The target is the YdaS antitoxin of the YdaST toxin-antitoxin system, from Alphaproteobacteria.

Target sequence: METKHALIHLAEQLATHQGVTHYAISMRALAKGDFFKKLMSGGDCRTATAARVLIWFSENWPADLEWPRDIPRPPKNKKEAA

Starting minibinder sequence: MRREIERIIKEAENEIPKVGDNEDAKQLLKFMRDALETSSDPRMALKDILYVLKDRVEIYKKEGKPEDKDLIKYYESIISKAEKLQ

Backbone model:
Amino acid sequence: METKHALIHLAEQLATHQGVTHYAISMRALAKGDFFKKLMSGGDCRTATAARVLIWFSENWPADLEWPRDIPRPPKNKKEAA
Amino acid sequence: MRREIERIIKEAENEIPKVGDNEDAKQLLKFMRDALETSSDPRMALKDILYVLKDRVEIYKKEGKPEDKDLIKYYESIISKAEKLQ
Repeated sequence: METKHALIHLAEQLATHQGVTHYAISMRALAKGDFFKKLMSGGDCRTATAARVLIWFSENWPADLEWPRDIPRPPKNKKEAA
Repeated sequence: MRREIERIIKEAENEIPKVGDNEDAKQLLKFMRDALETSSDPRMALKDILYVLKDRVEIYKKEGKPEDKDLIKYYESIISKAEKLQ
């Protein structure tokens, strides 16, 4: 799965679980509301930005929400070392 | 519910001089307007607004800068009004 499609998928799952939209997710993750809107419209993002957002998802993913199996998850600070 | 959220946003816009036309507050006002405008369900817009404002207040409180005290109060007033609509 391409990185931008993975980020969009994570945003949609988290937004649905939290009862918010991807605009709200974008505002928390990056302090700007249009990040996912731009990706959905065919836009691109810098590799460093994508990595930051992916880490943000991993760190902020609810315990009762399953992480998508086809998306590699960055390490979390849990019983395993980060 | 849409009308009540609109009133909260208008009041916040009118009070922006209390925070010196702060750029962060202007950004969040635009976010709140966009959330209300693009949502077919005003309850969803309300959830978006609370989700973001509560996170932003927490960030500013952790930083603890004295110059952000008025901004925190500004956001907390909006949060309080919005929570009454839930």

Every structure and outcome here is a computed prediction, not a laboratory measurement.

Problem: The first design carries M44Q and K69R. Binder M44, in helix 3, rests against target loop residues G19, V20 and T21, while K69, in helix 4, has no lasting target contact. How does it compare with the start?

Solution: The predicted effect is positive, and this design becomes the parent sequence. Q44 still touches target T21 and hydrogen-bonds to the G19 backbone. An amide plausibly suits a loop's exposed backbone, though the two mutations cannot be credited separately.

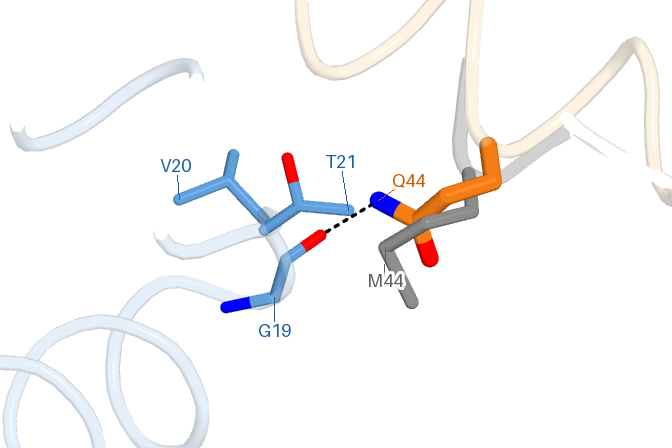
M44Q, with the old side chain gray, the new one orange, and target G19, V20 and T21 blue. Here and below, any dashes link polar atoms that lie close in one sampled model; a bond that most other predictions lack is treated as absent in the text.

Problem: Binder S80, in helix 4, makes no consistent contact with the target. What does S80D do?

Solution: Its predicted effect is neutral, so the parent sequence stays. The aspartate finds no target partner either, which probably explains why the added charge matters little.

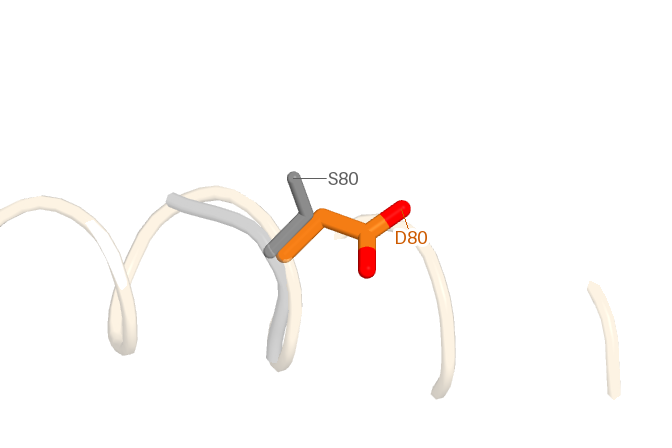
S80D, with no target residue near enough to draw.

Problem: Binder Q27, in helix 2, touches target M27 and A31 and hydrogen-bonds to the A31 backbone. V52, in helix 3, sits against target A24 and M27. What follows from Q27M with V52R?

Solution: The predicted effect is strongly negative. The binder can no longer be placed reliably on the target. A long, charged arginine may fit poorly in valine's nonpolar niche, but this pair alone cannot assign blame.

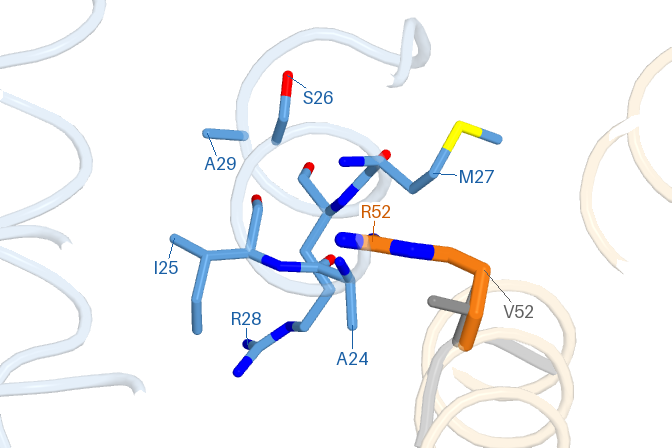
V52R, overlaid on the parent pose near target A24, M27 and R28.

Problem: Binder Y51, in helix 3, lies across target Q18, V20, A24, I25 and R28, and hydrogen-bonds to that arginine. How does Y51T fare?

Solution: Here the predicted effect is negative. Threonine reaches only target V20, and the hydrogen bond disappears. It appears too short to cover the surface that the ring spans.

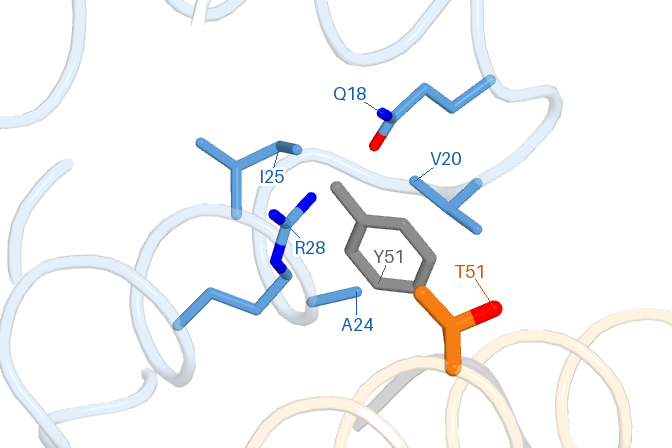
Y51T among target Q18, V20, A24, I25 and R28.

Problem: Return to binder V52, beside target A24 and M27. What does V52R do alone?

Solution: The predicted effect is strongly negative, and no dependable complex emerges. This mutation is therefore enough to cause such a loss without Q27M. The likely reason is that a snug, nonpolar site cannot accommodate arginine's bulk and charge.

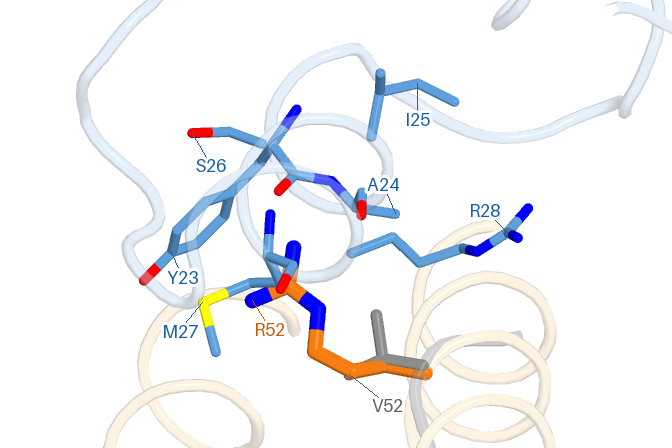
V52R, superimposed on the parent pose beside target Y23, A24 and M27.

Problem: Binder A35, in helix 2, grazes target Y23, while Q44 bonds to the target G19 backbone and touches T21. What happens with A35E and Q44S?

Solution: Together they have a negative predicted effect. E35 only brushes target T21 and Y23, and S44 loses hold of the loop, although binder F31 gains contact with target A24, and binder D48 with target V20. Serine may lack the necessary reach, but the glutamate could also contribute.

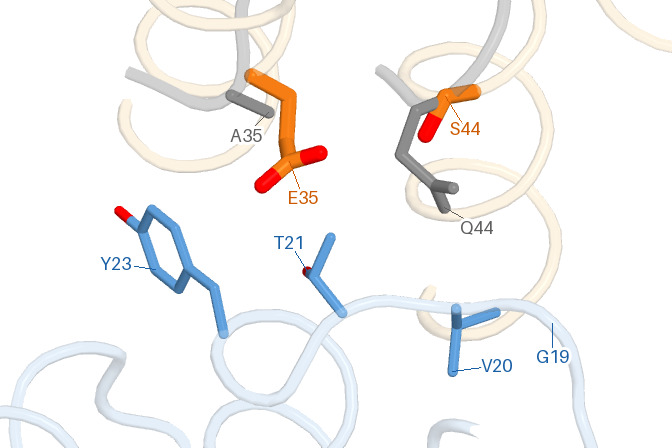
Q44S and A35E, with target G19, V20, T21 and Y23.

Problem: Now pair A35M with Y51E. Binder A35 skims target Y23, and Y51 spans the patch around target V20, I25 and R28. What would you expect?

Solution: A large negative effect is predicted. With no trustworthy pose, new contacts cannot be read. Exchanging a broad ring for a carboxylate probably sacrifices nonpolar packing, even with target R28 nearby, though the methionine's share is unknown.

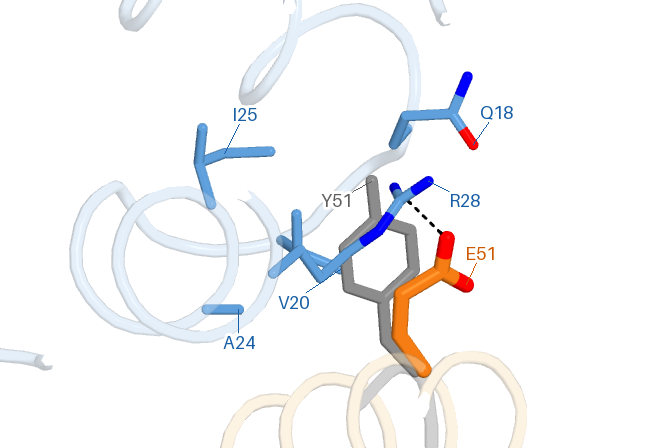
Y51E, with target Q18, V20, A24, I25 and R28.

Problem: Binder K47, in helix 3, only just reaches target G19 and V20. What comes of K47Y?

Solution: The predicted effect is sharply negative. Y47 settles against target V20. Binder L28, F31 and D48 gain contacts with target M27, A24 and V20, respectively, while binder Q27 loses its hydrogen bond to target A31. These shifts do not clearly explain so large a decline.

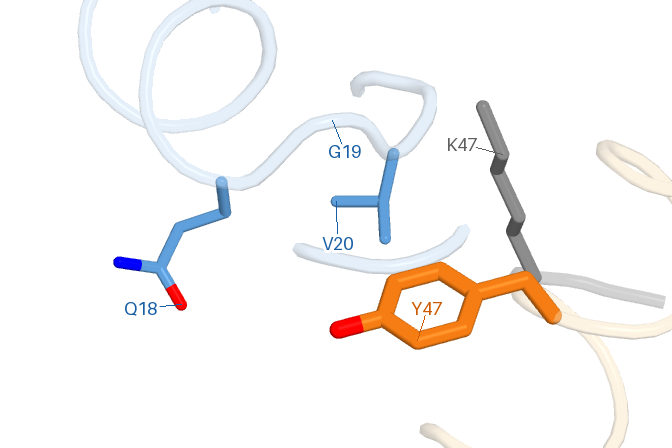
K47Y beside target Q18, G19 and V20.

Problem: Binder Q27 meets target M27 and bonds to the A31 backbone. D55, in helix 3, forms a salt bridge with target R28. Where do Q27F and D55E lead?

Solution: They lead to a negative predicted effect. F27 touches target M27 and A31 without the hydrogen bond, and E55 touches target R28 without the salt bridge. Binder Y51 trades its hydrogen bond to R28 for one involving backbone. Glutamate's extra length may upset the geometry around that arginine, but neither mutation is isolated.

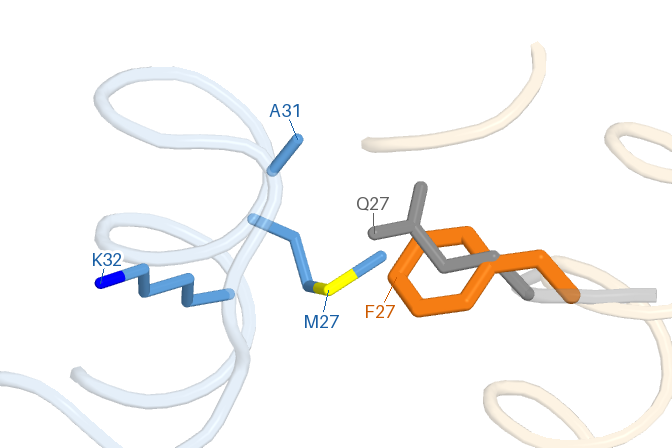
Q27F near target M27, A31 and K32.

Problem: In binder helix 3, D48 hydrogen-bonds to the backbone and side chain of target T21 and touches A24, while K62 forms a salt bridge with target E80. What about D48K with K62N?

Solution: For this pair the predicted effect is strongly negative, and the binder's placement becomes uncertain. Lysine cannot accept hydrogen bonds as aspartate does, which suggests a cause, although removing the K62 salt bridge may also matter.

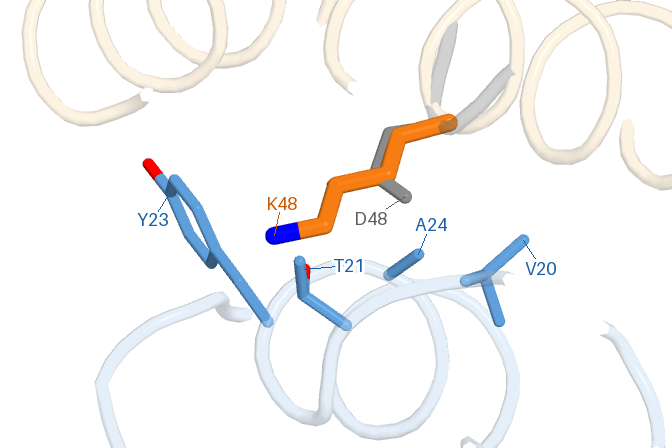
D48K, laid over the parent pose with target V20, T21, Y23 and A24.

Problem: Binder Y51 covers target V20, A24 and I25, along with Q18 and R28. How does Y51R compare?

Solution: Its predicted effect is heavily negative. No convincing arrangement of the complex remains. Arginine probably replaces the ring's packing poorly, and it would bring positive charge close to target R28.

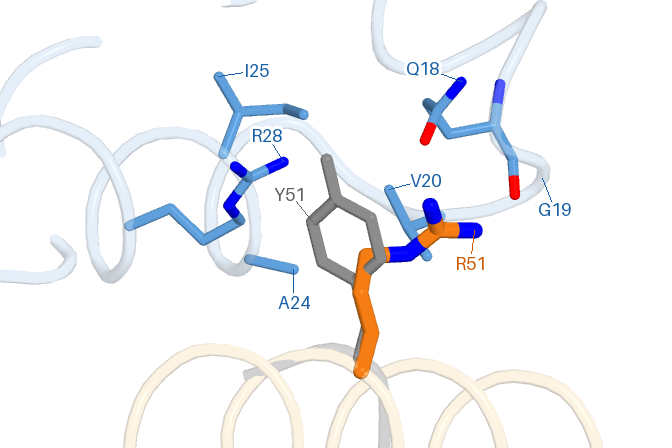
Y51R, overlaid on the parent pose among target Q18, V20, A24, I25 and R28.

Problem: Consider binder K47 again, at the fringe of target G19 and V20. What does K47W bring?

Solution: It brings a strongly negative predicted effect. Yet W47 contacts target V20 and hydrogen-bonds to the Q18 backbone, so the contacts leave the result unexplained. Since tyrosine also fares badly, this position may disfavor bulky rings or benefit from lysine's charge.

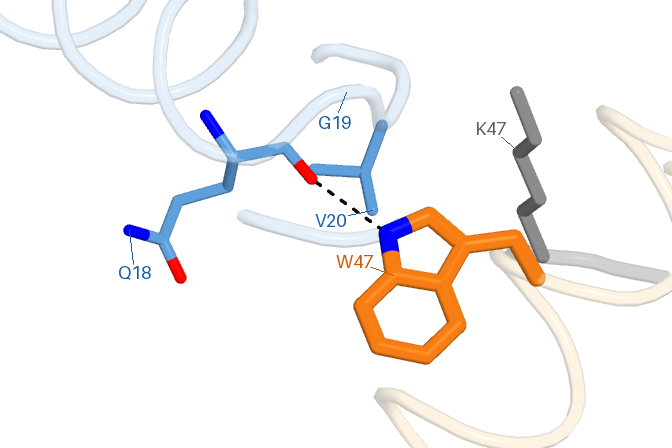
K47W next to target Q18, G19 and V20.

Problem: Binder D34, in helix 2, leans on target Y23 and hydrogen-bonds to it. What is the effect of D34N?

Solution: The predicted effect is neutral, and the parent sequence is retained. Asparagine preserves both interactions, suggesting that they do not require a negative charge.

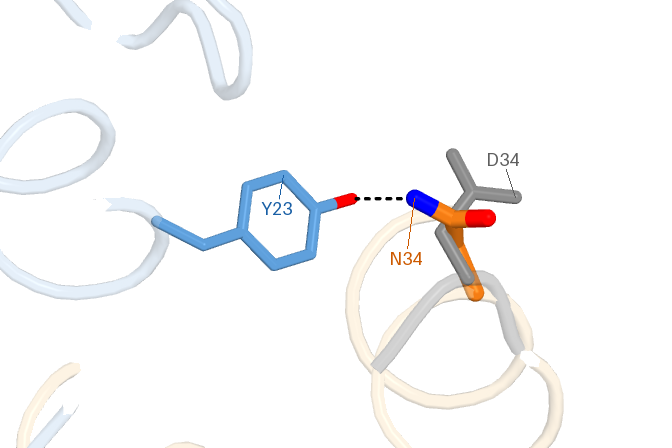
D34N with target Y23.

Problem: Binder Q27 lies against target M27 and A31, bonding to the latter's backbone. How does Q27K turn out?

Solution: The predicted effect is strongly positive, so K27 joins Q44 and R69 in the parent sequence. Lysine only grazes target M27 and A31. Binder F31 gains contact with target A24, while binder D34 lets go of target Y23. These contacts do not account for the gain, but the bond to A31 appears dispensable.

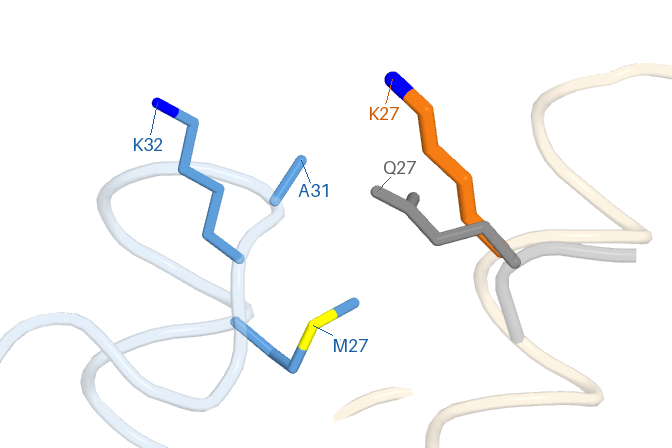
Q27K near target M27, A31 and K32.

Problem: Binder D48 hydrogen-bonds to target T21, and Y51 stretches across the neighboring patch to target R28. What results from D48F with Y51E?

Solution: The result is a large negative predicted effect, with no reliable pose. Phenylalanine cannot reproduce aspartate's hydrogen bonds, and glutamate lacks tyrosine's flat surface. Either loss, or both, could be responsible.

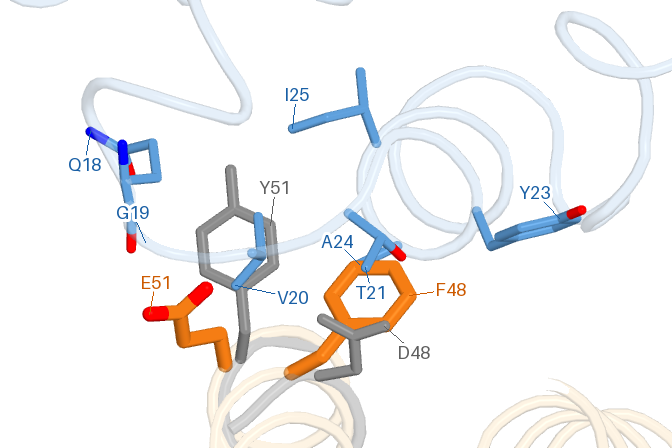
Y51E and D48F, superimposed on the parent pose near target V20, T21, A24 and I25.

Problem: Take the same binder residues, D48 at target T21 and Y51 bonded to target R28. How do D48I and Y51F fare?

Solution: Again the predicted effect is strongly negative, and the complex is poorly defined. The ring survives at 51, but neither new side chain can hydrogen-bond. Those polar links probably matter, though the tyrosine hydroxyl's own importance remains unresolved.

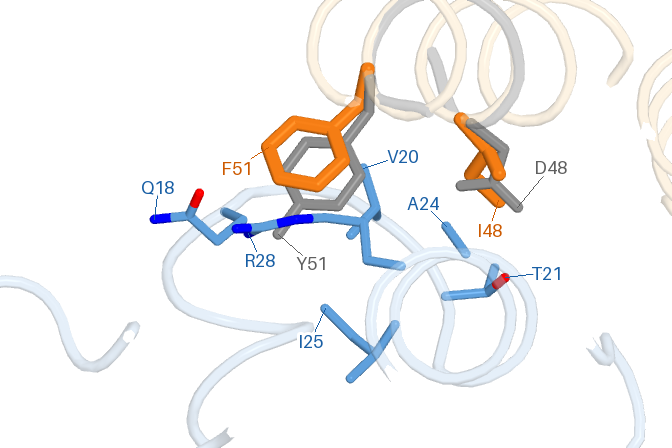
Y51F and D48I, laid over the parent pose near target V20, T21, A24 and R28.

Problem: Binder I16, in helix 1, has no persistent target contact, and L28, in helix 2, lightly brushes target M27. What do I16Y and L28M do?

Solution: Their predicted effect is positive, and both enter the parent sequence. Y16 stays off the interface, while M28 now nestles against target M27. Methionine's flexible reach may improve the fit, although a contribution from Y16 cannot be excluded.

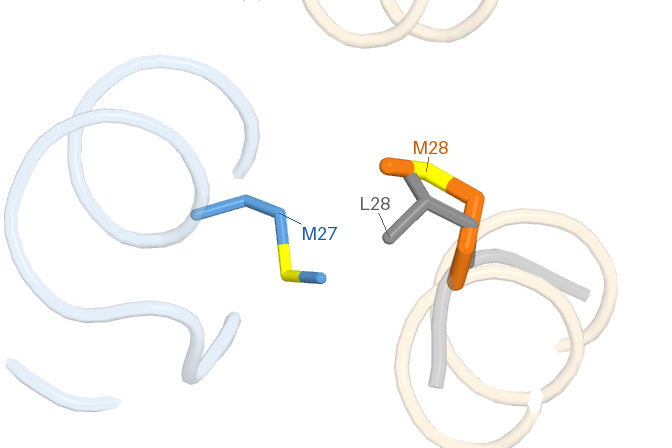
L28M beside target M27.

Problem: Binder K27 skims target M27 and A31, and D55 pairs with target R28. What follows from K27M with D55V?

Solution: A strongly negative effect is predicted, leaving the binder without a credible placement. Valine cannot form the salt bridge, a plausible cause, but the design also gives up the favorable lysine at 27.

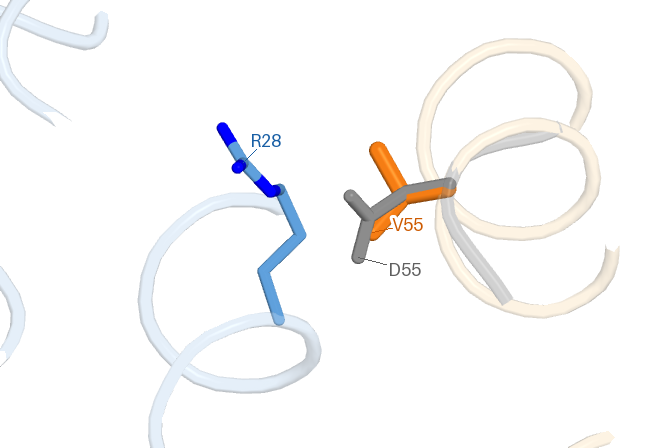
D55V, overlaid on the parent pose beside target R28.

Problem: Binder Q44 hydrogen-bonds to the target G19 backbone, and D48 to target T21. What happens with Q44E and D48K?

Solution: The predicted effect is severely negative, and no dependable pose is found. Charged glutamate cannot donate a hydrogen bond to a backbone carbonyl, and lysine cannot accept one. Both may therefore mismatch the loop, in unknown proportions.

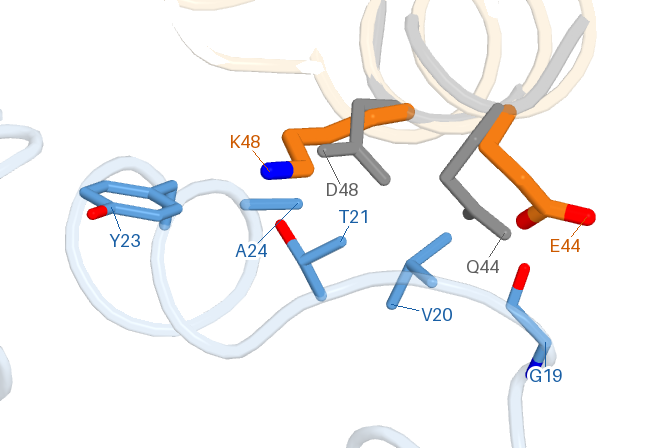
D48K and Q44E, superimposed on the parent pose with target G19, V20, T21 and A24.

The best design overall carries I16Y, Q27K, L28M, M44Q and K69R. Their combined predicted effect is strongly positive relative to the start, and the interface is modelled with confidence.

Final sequence: MRREIERIIKEAENEYPKVGDNEDAKKMLKFMRDALETSSDPRQALKDILYVLKDRVEIYKKEGKPEDRDLIKYYESIISKAEKLQ

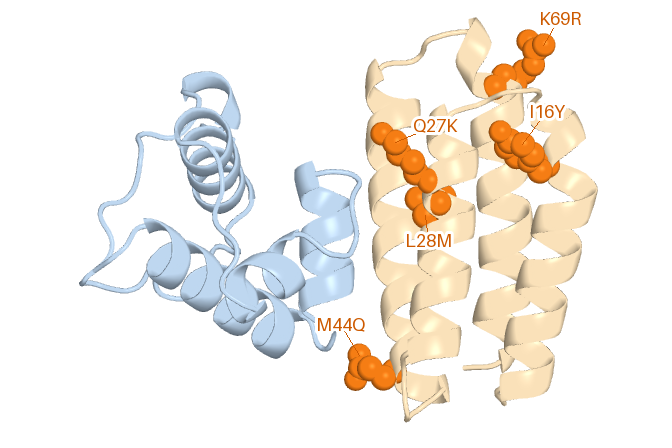
The final complex, with the target pale blue, the binder pale orange, and side chains that differ from the start as orange spheres.

The predictions favor a binder whose helix 3 meets the target's G19 to T21 loop with polar groups: glutamine at 44 and aspartate at 48. Along the adjoining target helix, they favor a broad tyrosine at binder position 51, a compact valine at 52, and aspartate at 55 to pair with target R28. Binder R56 adds a hydrogen bond to the target M27 backbone in the final model.

From helix 2, binder F31 covers target Y23, A24 and M27, and binder M28 adds nonpolar contact with that same methionine. Lysine is preferred at binder position 27 despite its slight contact.

The predictions argue against arginine at binder position 52, short or charged replacements at 51, and large aromatics at 47, even when they add contacts. They also discourage replacing D48 or D55, although that evidence comes only from paired mutations.